User: The target is an XRE family transcriptional regulator, with this sequence: MEFETTIKERREAAGLTQAELAEAVGVTRQTILYVEKGEYNPSLELAWCIAREFDARIEDVFDLPETADDPM

The starting antibody Fv, with its heavy chain (HC) and light chain (LC) each numbered sequentially, is: VH: QVQLVQSGAEVKKPGASVKVSCKASGYTLPGYAMNWMRQAPGQGLEWMGWIALLDKVATYADKFQGRVTFTLDTSISTAYMELSRLRSDDTAVYYCARIGRGPLRGSALGIWGQGTLVTVSS VL: DVVMTQSPLSLPVTLGQPASISCRSSQSLVYGGGRNFLHWYLQKPGQSPQLLIYEASNRFSGVPDRFSGSGSGTDFTLKISRVEAEDVGVYYCMQSLELPKTFGQGTKLEIK

Backbone model:
Amino acid sequence: MEFETTIKERREAAGLTQAELAEAVGVTRQTILYVEKGEYNPSLELAWCIAREFDARIEDVFDLPETADDPM
Amino acid sequence: QVQLVQSGAEVKKPGASVKVSCKASGYTLPGYAMNWMRQAPGQGLEWMGWIALLDKVATYADKFQGRVTFTLDTSISTAYMELSRLRSDDTAVYYCARIGRGPLRGSALGIWGQGTLVTVSS
Amino acid sequence: DVVMTQSPLSLPVTLGQPASISCRSSQSLVYGGGRNFLHWYLQKPGQSPQLLIYEASNRFSGVPDRFSGSGSGTDFTLKISRVEAEDVGVYYCMQSLELPKTFGQGTKLEIK
Repeated sequence: MEFETTIKERREAAGLTQAELAEAVGVTRQTILYVEKGEYNPSLELAWCIAREFDARIEDVFDLPETADDPM
Repeated sequence: QVQLVQSGAEVKKPGASVKVSCKASGYTLPGYAMNWMRQAPGQGLEWMGWIALLDKVATYADKFQGRVTFTLDTSISTAYMELSRLRSDDTAVYYCARIGRGPLRGSALGIWGQGTLVTVSS
Repeated sequence: DVVMTQSPLSLPVTLGQPASISCRSSQSLVYGGGRNFLHWYLQKPGQSPQLLIYEASNRFSGVPDRFSGSGSGTDFTLKISRVEAEDVGVYYCMQSLELPKTFGQGTKLEIK
């Protein structure tokens, strides 16, 4: 499942590099690149660390698909 | 408050290896990277690389690639730097450091260990 | 690698007088909303480096206001308005925009 995120917009508005965000949350710059593109599902711990950097809630940074349904 | 406490001084012969520990004590948040620097006697500071503490991936400065290994033991909040095939010019004080947390965060290294002297002599 | 060049490398100063240390980078350290990825450290004799100034001009917590930083892009200056005995040590600039993080050669401040 791929999440939509506001990470890139938030990071750029704050003037942060990908490398700075990566150092703060304890991952590589490449991981940040993939998360920003929606090509990587972050762990809950990584999602929490990222949201904390922006003083935001996880659900404000990562949009879960609202149409993700139960099996029918 | 976060403190970084490093292992004690070591004396090694050329060709040996050394493993320096860096334990985070006090409050520790998930994330960050542990940076490693060294400083030869009477010389400046040199960044050796870092290990990303969440995904446990190390990045090494080119000069040290192939001789240095960064590892973690998360159960005891301790990072390690191991330098192999020691030479006399590896004699230096080795430091761990990380960025601070809070509104003043940036990529500045605000938290430093006390340093570990490694002496390489015959 | 980004080369950081400090001057002077040795700085004898009379107590109570001002001091100024220059740091120049081989490339611009500005990124994003005008942030300068340049930081100043003091290493007192026998101690670890301690952060003085981050992002060119911001004093770190607990640093006396006689320390100030200025500059942008490639040219940066650390100033001490009135040198005190406790200011003795080696001052380093460091850039954090690019890996590897790189330091200047250091400026040894001494009381003459």

Advisor: Every structure and binding effect discussed here is a computed prediction, not a measurement.

User: The first variant is HC Gly31Leu + Ala52His. Gly31, in CDR-H1, grazes target Ala24, Val25, Gly26 and Cys49, while Ala52, in CDR-H2, rests against target Gly26 and Val27. What is the predicted effect on binding?

Advisor: Decline. It is a large one, so the starting design remains the parent. No reliable bound structure emerges. Both mutations put bulk where a small residue lies near the target, so crowding is plausible, but their effects cannot be separated here.

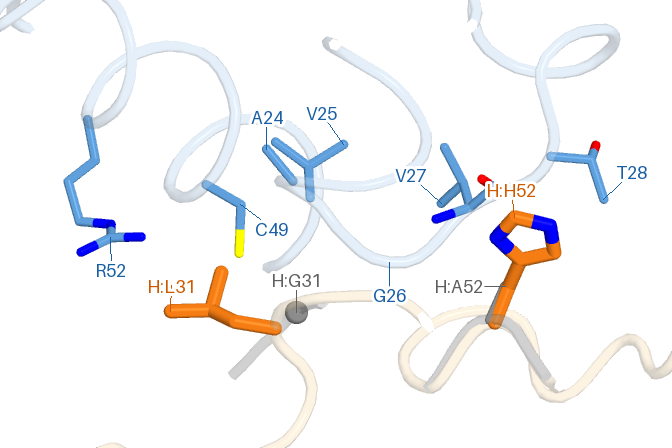
HC Gly31Leu + Ala52His near target Ala24, Gly26, Val27 and Cys49, with old side chains in gray, new ones in orange and target residues in blue. Each close-up shows one of several predicted models, with close polar atoms joined by dashes; some don't hold up in repeat predictions, and the text doesn't count them.

User: HC Tyr32 lies against target Ala24, and their backbones hydrogen-bond. HC Arg105, in CDR-H3, has no consistent contact. Would Tyr32Ser + Arg105Gln be preferred over the parent?

Advisor: No, neither is predicted to bind better, and the parent stays. Ser32 keeps the backbone bond but gives up the packing, Gln105 brushes target Glu20, and HC Pro30 loses its contact with target Glu45. The aromatic ring seems dispensable in this combination, perhaps because the backbone bond survives without it.

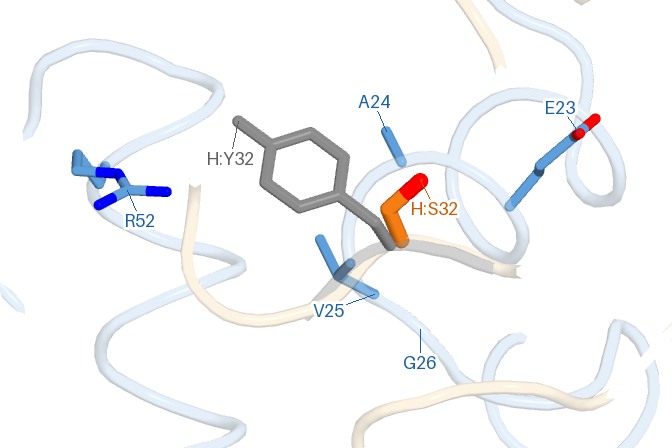
HC Tyr32Ser with target Glu23, Ala24 and Arg52.

User: HC Ile99, in CDR-H3, packs against target Glu23 and Ala24. Does binding get worse or better with Ile99Gln?

Advisor: Much worse, by prediction, so Ile99 stays. The variant cannot be placed on the target with confidence. A branched, nonpolar side chain probably fits against this helix better than a flexible amide that needs hydrogen-bond partners.

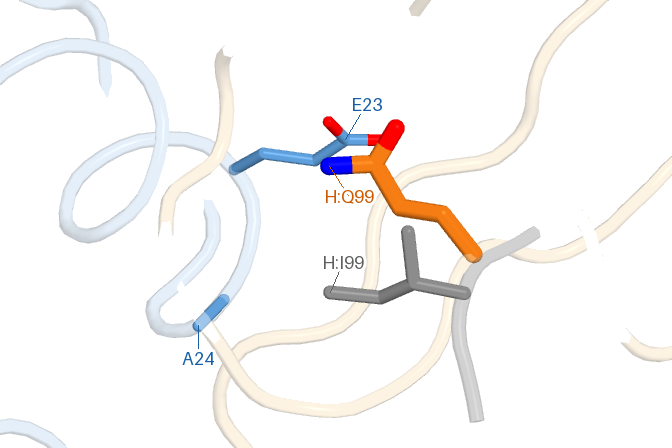
HC Ile99Gln, overlaid on the parent's pose, beside target Glu23 and Ala24.

User: HC Ser107, also in CDR-H3, only skims target Glu20 and Glu23. Does Ser107Asn improve binding?

Advisor: Yes, it is predicted to, and this variant becomes the parent. Asn107 packs against both glutamates and hydrogen-bonds to Glu23. The longer polar side chain may suit this acidic surface better than serine, although that does not show the new bond itself is responsible.

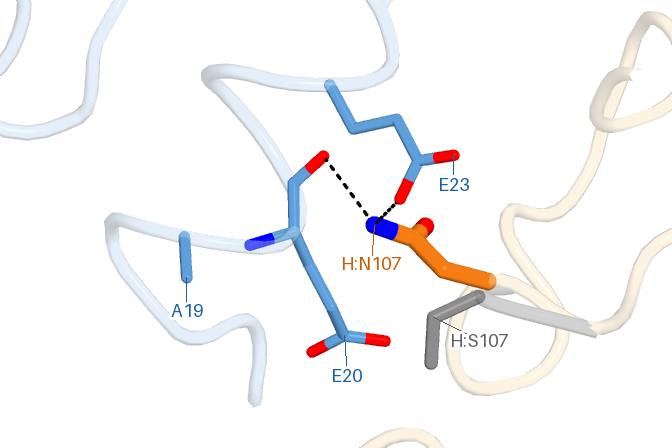
HC Ser107Asn with target Ala19, Glu20 and Glu23.

User: HC Asp55, in CDR-H2, shares a backbone hydrogen bond with target Gly26, leans on Val27 and hydrogen-bonds to the backbone of Thr28. Give the expected binding consequence of Asp55Ser.

Advisor: Decline. The predicted loss is large, and Asp55 is kept. There is no trustworthy pose to inspect, but serine is shorter and uncharged, and may be unable to replace aspartate's hold on the backbone of this target loop.

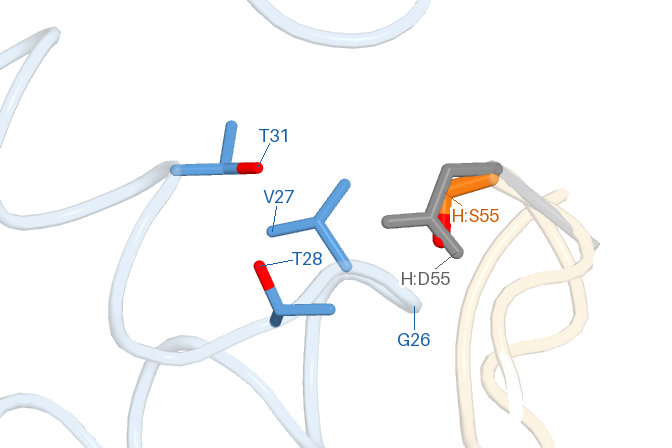
HC Asp55Ser with target Gly26, Val27, Thr28 and Thr31.

User: In this parent, HC Tyr32 touches target Arg52 as well as Ala24, and HC Asn107 engages target Glu20 and Glu23. Would Tyr32Leu + Asn107His be preferred for engaging the target?

Advisor: No, the parent is predicted to bind far better and is retained. Leu32 keeps the Ala24 contacts but not Arg52, and His107 packs only against Glu20. HC Ala33 gains packing with target Glu23, apparently without compensating. Either mutation could account for the loss.

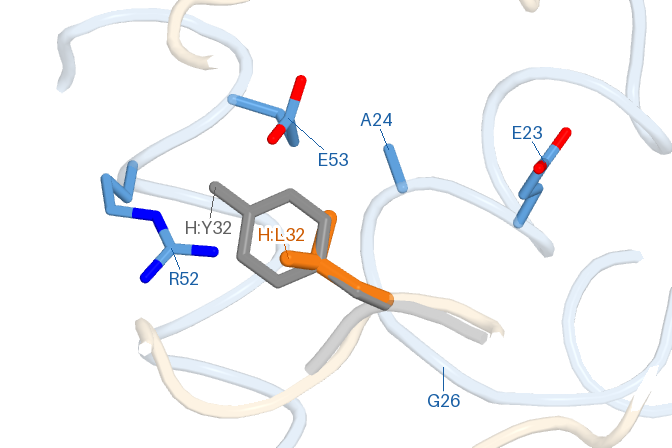
HC Tyr32Leu with target Ala24, Arg52 and Glu53.

User: HC Gly31 now lightly touches target Arg52, besides Ala24 to Gly26 and Cys49. Next to it, HC Tyr32 contacts target Ala24 and Arg52. Is binding worse or better with Gly31Ile + Tyr32Asn?

Advisor: Far worse in the modelling, so neither mutation is kept. Ile31 meets Cys49, while Asn32 still touches Ala24 but loses the backbone bond and Arg52. HC Pro30 loses its packing against target Glu45, Trp48 and Cys49, although HC Asp55 gains a hydrogen bond to target Thr31. Together the mutations seem to unseat CDR-H1.

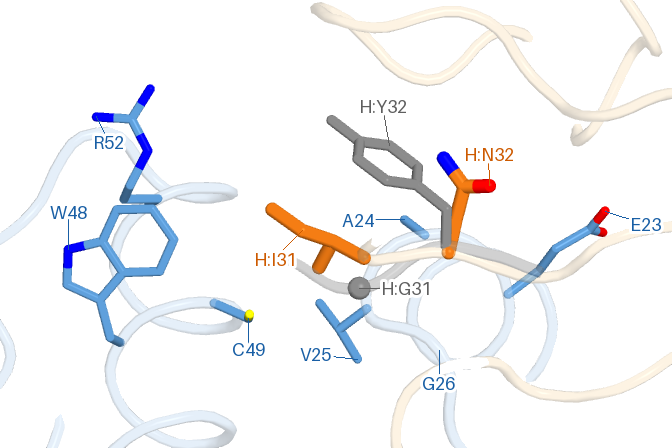
HC Gly31Ile + Tyr32Asn with target Ala24, Trp48, Cys49 and Arg52.

User: HC Leu53, in CDR-H2, makes only glancing contact with target Gly26. Does Leu53Val improve binding?

Advisor: No, predicted binding gets worse, and Leu53 stays. Val53 forms a backbone hydrogen bond with Gly26, HC Asp55 adds hydrogen bonds to target Thr28 and Thr31, and HC Ala33 packs against target Glu23. HC Pro30 does lose target Trp48, but these mostly added contacts do not readily explain the decline.

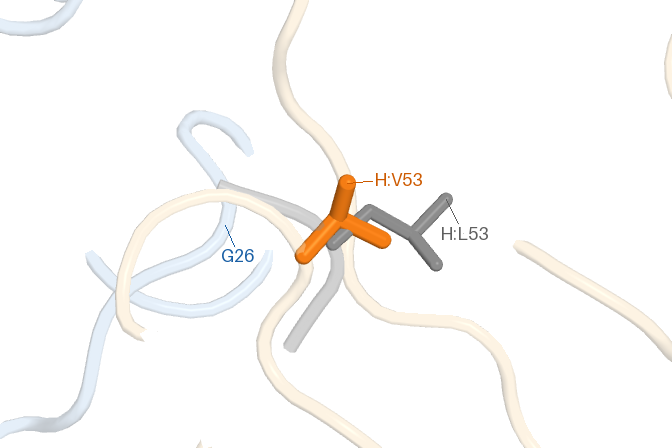
HC Leu53Val beside target Gly26.

User: LC Lys101, in CDR-L3, forms a salt bridge with target Glu23, and HC Tyr32 sits against target Ala24 and Arg52. What verdict describes the computed effect of HC Tyr32Gln + LC Lys101Asn?

Advisor: Decline. It is steep, and the parent is unchanged. Gln32 loses Arg52 but keeps Ala24 and adds a backbone bond to Glu23, which HC Ala33 now packs against too. LC Asn101 has no lasting contact. Removing the positive partner of Glu23 is a plausible cause, though this pair does not isolate it.

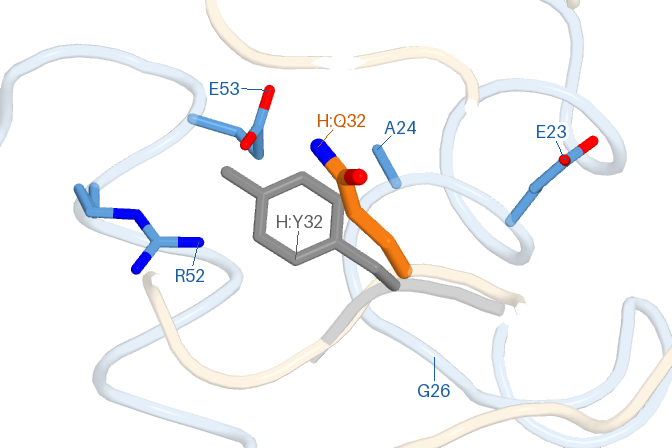
HC Tyr32Gln with target Glu23, Ala24 and Arg52.

User: HC Tyr32His + Asn107Thr again changes the residue on target Ala24 and Arg52 and the one on target Glu20 and Glu23. Would it be favored over the parent?

Advisor: No, the parent is expected to bind much better and carries on. His32 hydrogen-bonds to the Ala24 backbone but lacks tyrosine's packing. Thr107 touches both glutamates without the bond to Glu23, and HC Leu29 settles against target Trp48 and Arg52. The lost contacts may matter, but neither mutation can be singled out.

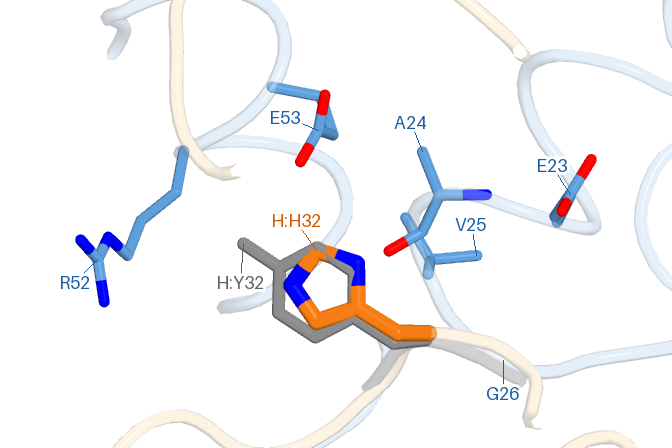
HC Tyr32His with target Glu23, Ala24 and Arg52.

User: In the parent, HC Leu29 of CDR-H1 just reaches target Trp48 and Arg52, and HC Trp50 of CDR-H2 lies against target Glu23. Does binding get worse or better with Leu29Glu + Trp50Leu?

Advisor: Better, according to the prediction, so both join Asn107 in the new parent. Glu29 forms a salt bridge with Arg52. Leu50 hardly contacts Glu23, while HC Ala33 now packs against it. The charge pairing is an attractive explanation, but the smaller residue at HC 50 could also contribute.

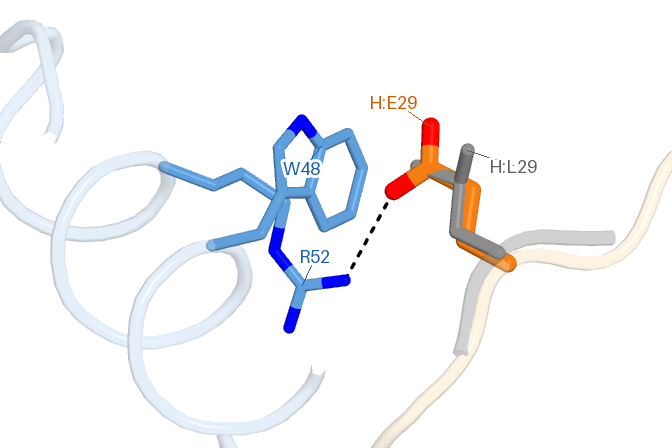
HC Leu29Glu with target Trp48 and Arg52.

User: HC Gly31 still grazes target Ala24 to Gly26 and Cys49. Does Gly31Ile alone improve binding?

Advisor: No, it weakens predicted binding and is dropped. Ile31 packs against Cys49 and HC Asp55 bonds to target Thr31, but HC Glu29 loses its salt bridge and HC Pro30 loses target Glu45 and Trp48. The added bulk appears to win a local contact at its neighbors' expense.

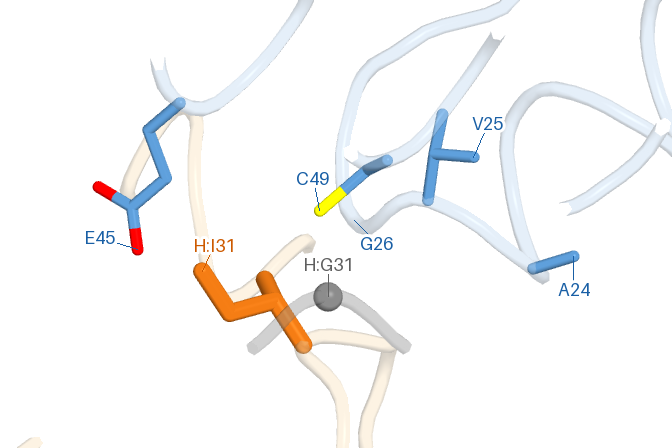
HC Gly31Ile with target Ala24, Gly26, Glu45 and Cys49.

User: HC Gly31Leu replaces that same lightly touching glycine. Describe its predicted binding consequence.

Advisor: Decline. This one is large, and glycine stays. Leu31 gains a backbone bond with target Gly26, and HC Asp55 again reaches target Thr31. However, HC Pro30 loses its packing with target Glu45 and its backbone's bond to target Arg52, and HC Tyr32 loses its backbone bond with target Ala24. The loop probably needs glycine's small size or backbone freedom. Leucine could thus explain the earlier Gly31Leu + Ala52His result, leaving the histidine's effect unknown.

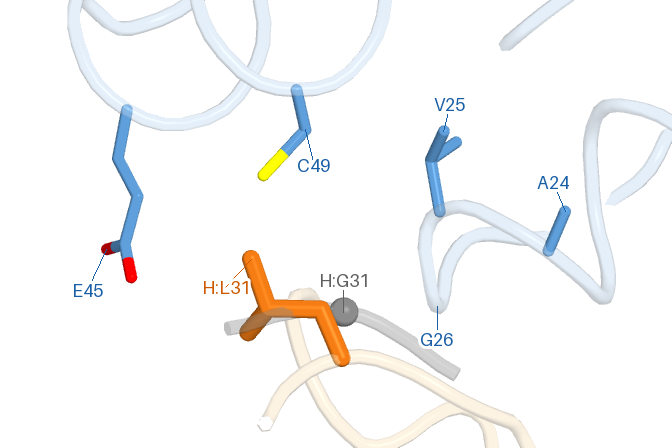
HC Gly31Leu with target Ala24, Gly26, Glu45 and Cys49.

User: HC Asn107 packs against target Glu20 and Glu23, and hydrogen-bonds to Glu23 and now to the backbone of target Ala19. Would Asn107Gly be preferred over the parent?

Advisor: No, the two are predicted to bind about equally, so Asn107 remains. Gly107 only brushes the glutamates, and HC Ala33 stops packing against Glu23. The contacts do not explain this tolerance, which suggests that asparagine's hydrogen bonds are not essential in this parent.

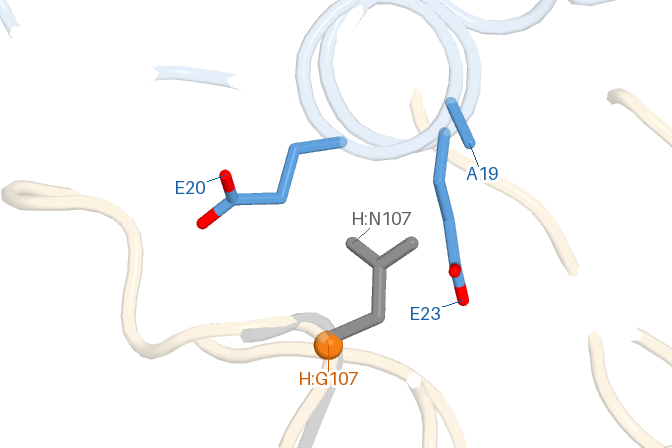
HC Asn107Gly with target Ala19, Glu20 and Glu23.

User: HC Leu54, in CDR-H2, nestles among target Gly26, Val27, Glu45 and Leu46, with a backbone hydrogen bond to Gly26. Is binding worse or better with Leu54Trp?

Advisor: Much worse, as computed, and the parent stands. No dependable bound pose is found. Leucine seems to fit a recess between the target's loop and helix that is too tight for tryptophan's rigid rings.

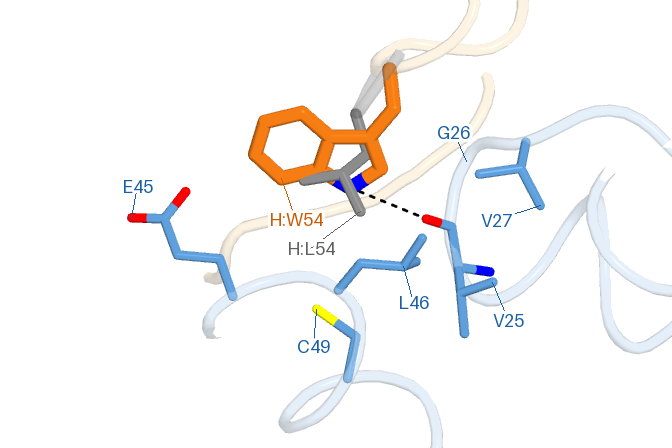
HC Leu54Trp with target Gly26, Val27, Glu45 and Leu46.

User: Which design comes out best overall?

Advisor: The one carrying HC Leu29Glu + Trp50Leu + Ser107Asn. It is predicted to bind far better than the start, with moderate confidence in the modelled interface. Its sequence is: VH: QVQLVQSGAEVKKPGASVKVSCKASGYTEPGYAMNWMRQAPGQGLEWMGLIALLDKVATYADKFQGRVTFTLDTSISTAYMELSRLRSDDTAVYYCARIGRGPLRGNALGIWGQGTLVTVSS VL: DVVMTQSPLSLPVTLGQPASISCRSSQSLVYGGGRNFLHWYLQKPGQSPQLLIYEASNRFSGVPDRFSGSGSGTDFTLKISRVEAEDVGVYYCMQSLELPKTFGQGTKLEIK

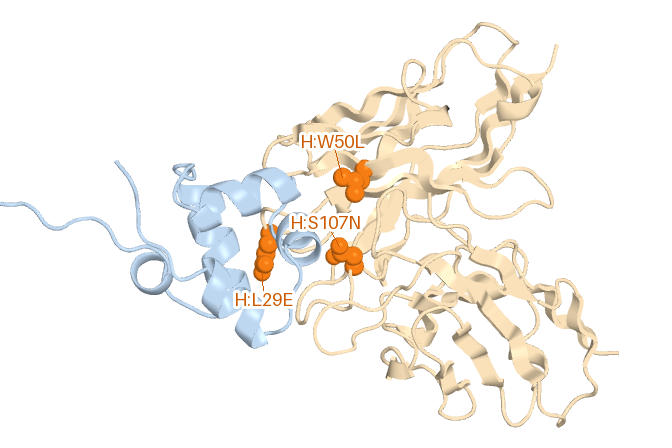
The final complex, with the target in pale blue, the binder in pale orange and the side chains of HC Leu29Glu + Trp50Leu + Ser107Asn as orange spheres.

User: What does this target want from a binder?

Advisor: Around target Glu20 and Glu23, the predictions favor positive and polar partners beside nonpolar packing. LC Arg35 pairs with Glu20, while LC Lys101 and HC Asn35 engage Glu23, though no variant isolates their contributions. HC 99 strongly prefers isoleucine to glutamine. At HC 107, asparagine beats serine, yet glycine does about as well in the final design.

Along the target loop from Gly26 to Thr28, they favor backbone hydrogen bonds from CDR-H2, with a medium-sized hydrophobic residue at HC 54, aspartate at HC 55 and leucine over valine at HC 53.

At the target helix spanning Glu45 to Arg52, they favor a closely seated CDR-H1, with HC Pro30 packing, glycine at HC 31 and an acidic HC 29 facing Arg52, the last supported only together with HC Leu50. HC Tyr32 changes only in pairs, so its own importance is unsettled.

The predictions argue against bulk at HC 31, tryptophan at HC 54, serine at HC 55 and, less certainly, removing the charge of LC Lys101. Added contacts alone are a poor guide, especially when neighboring residues lose theirs.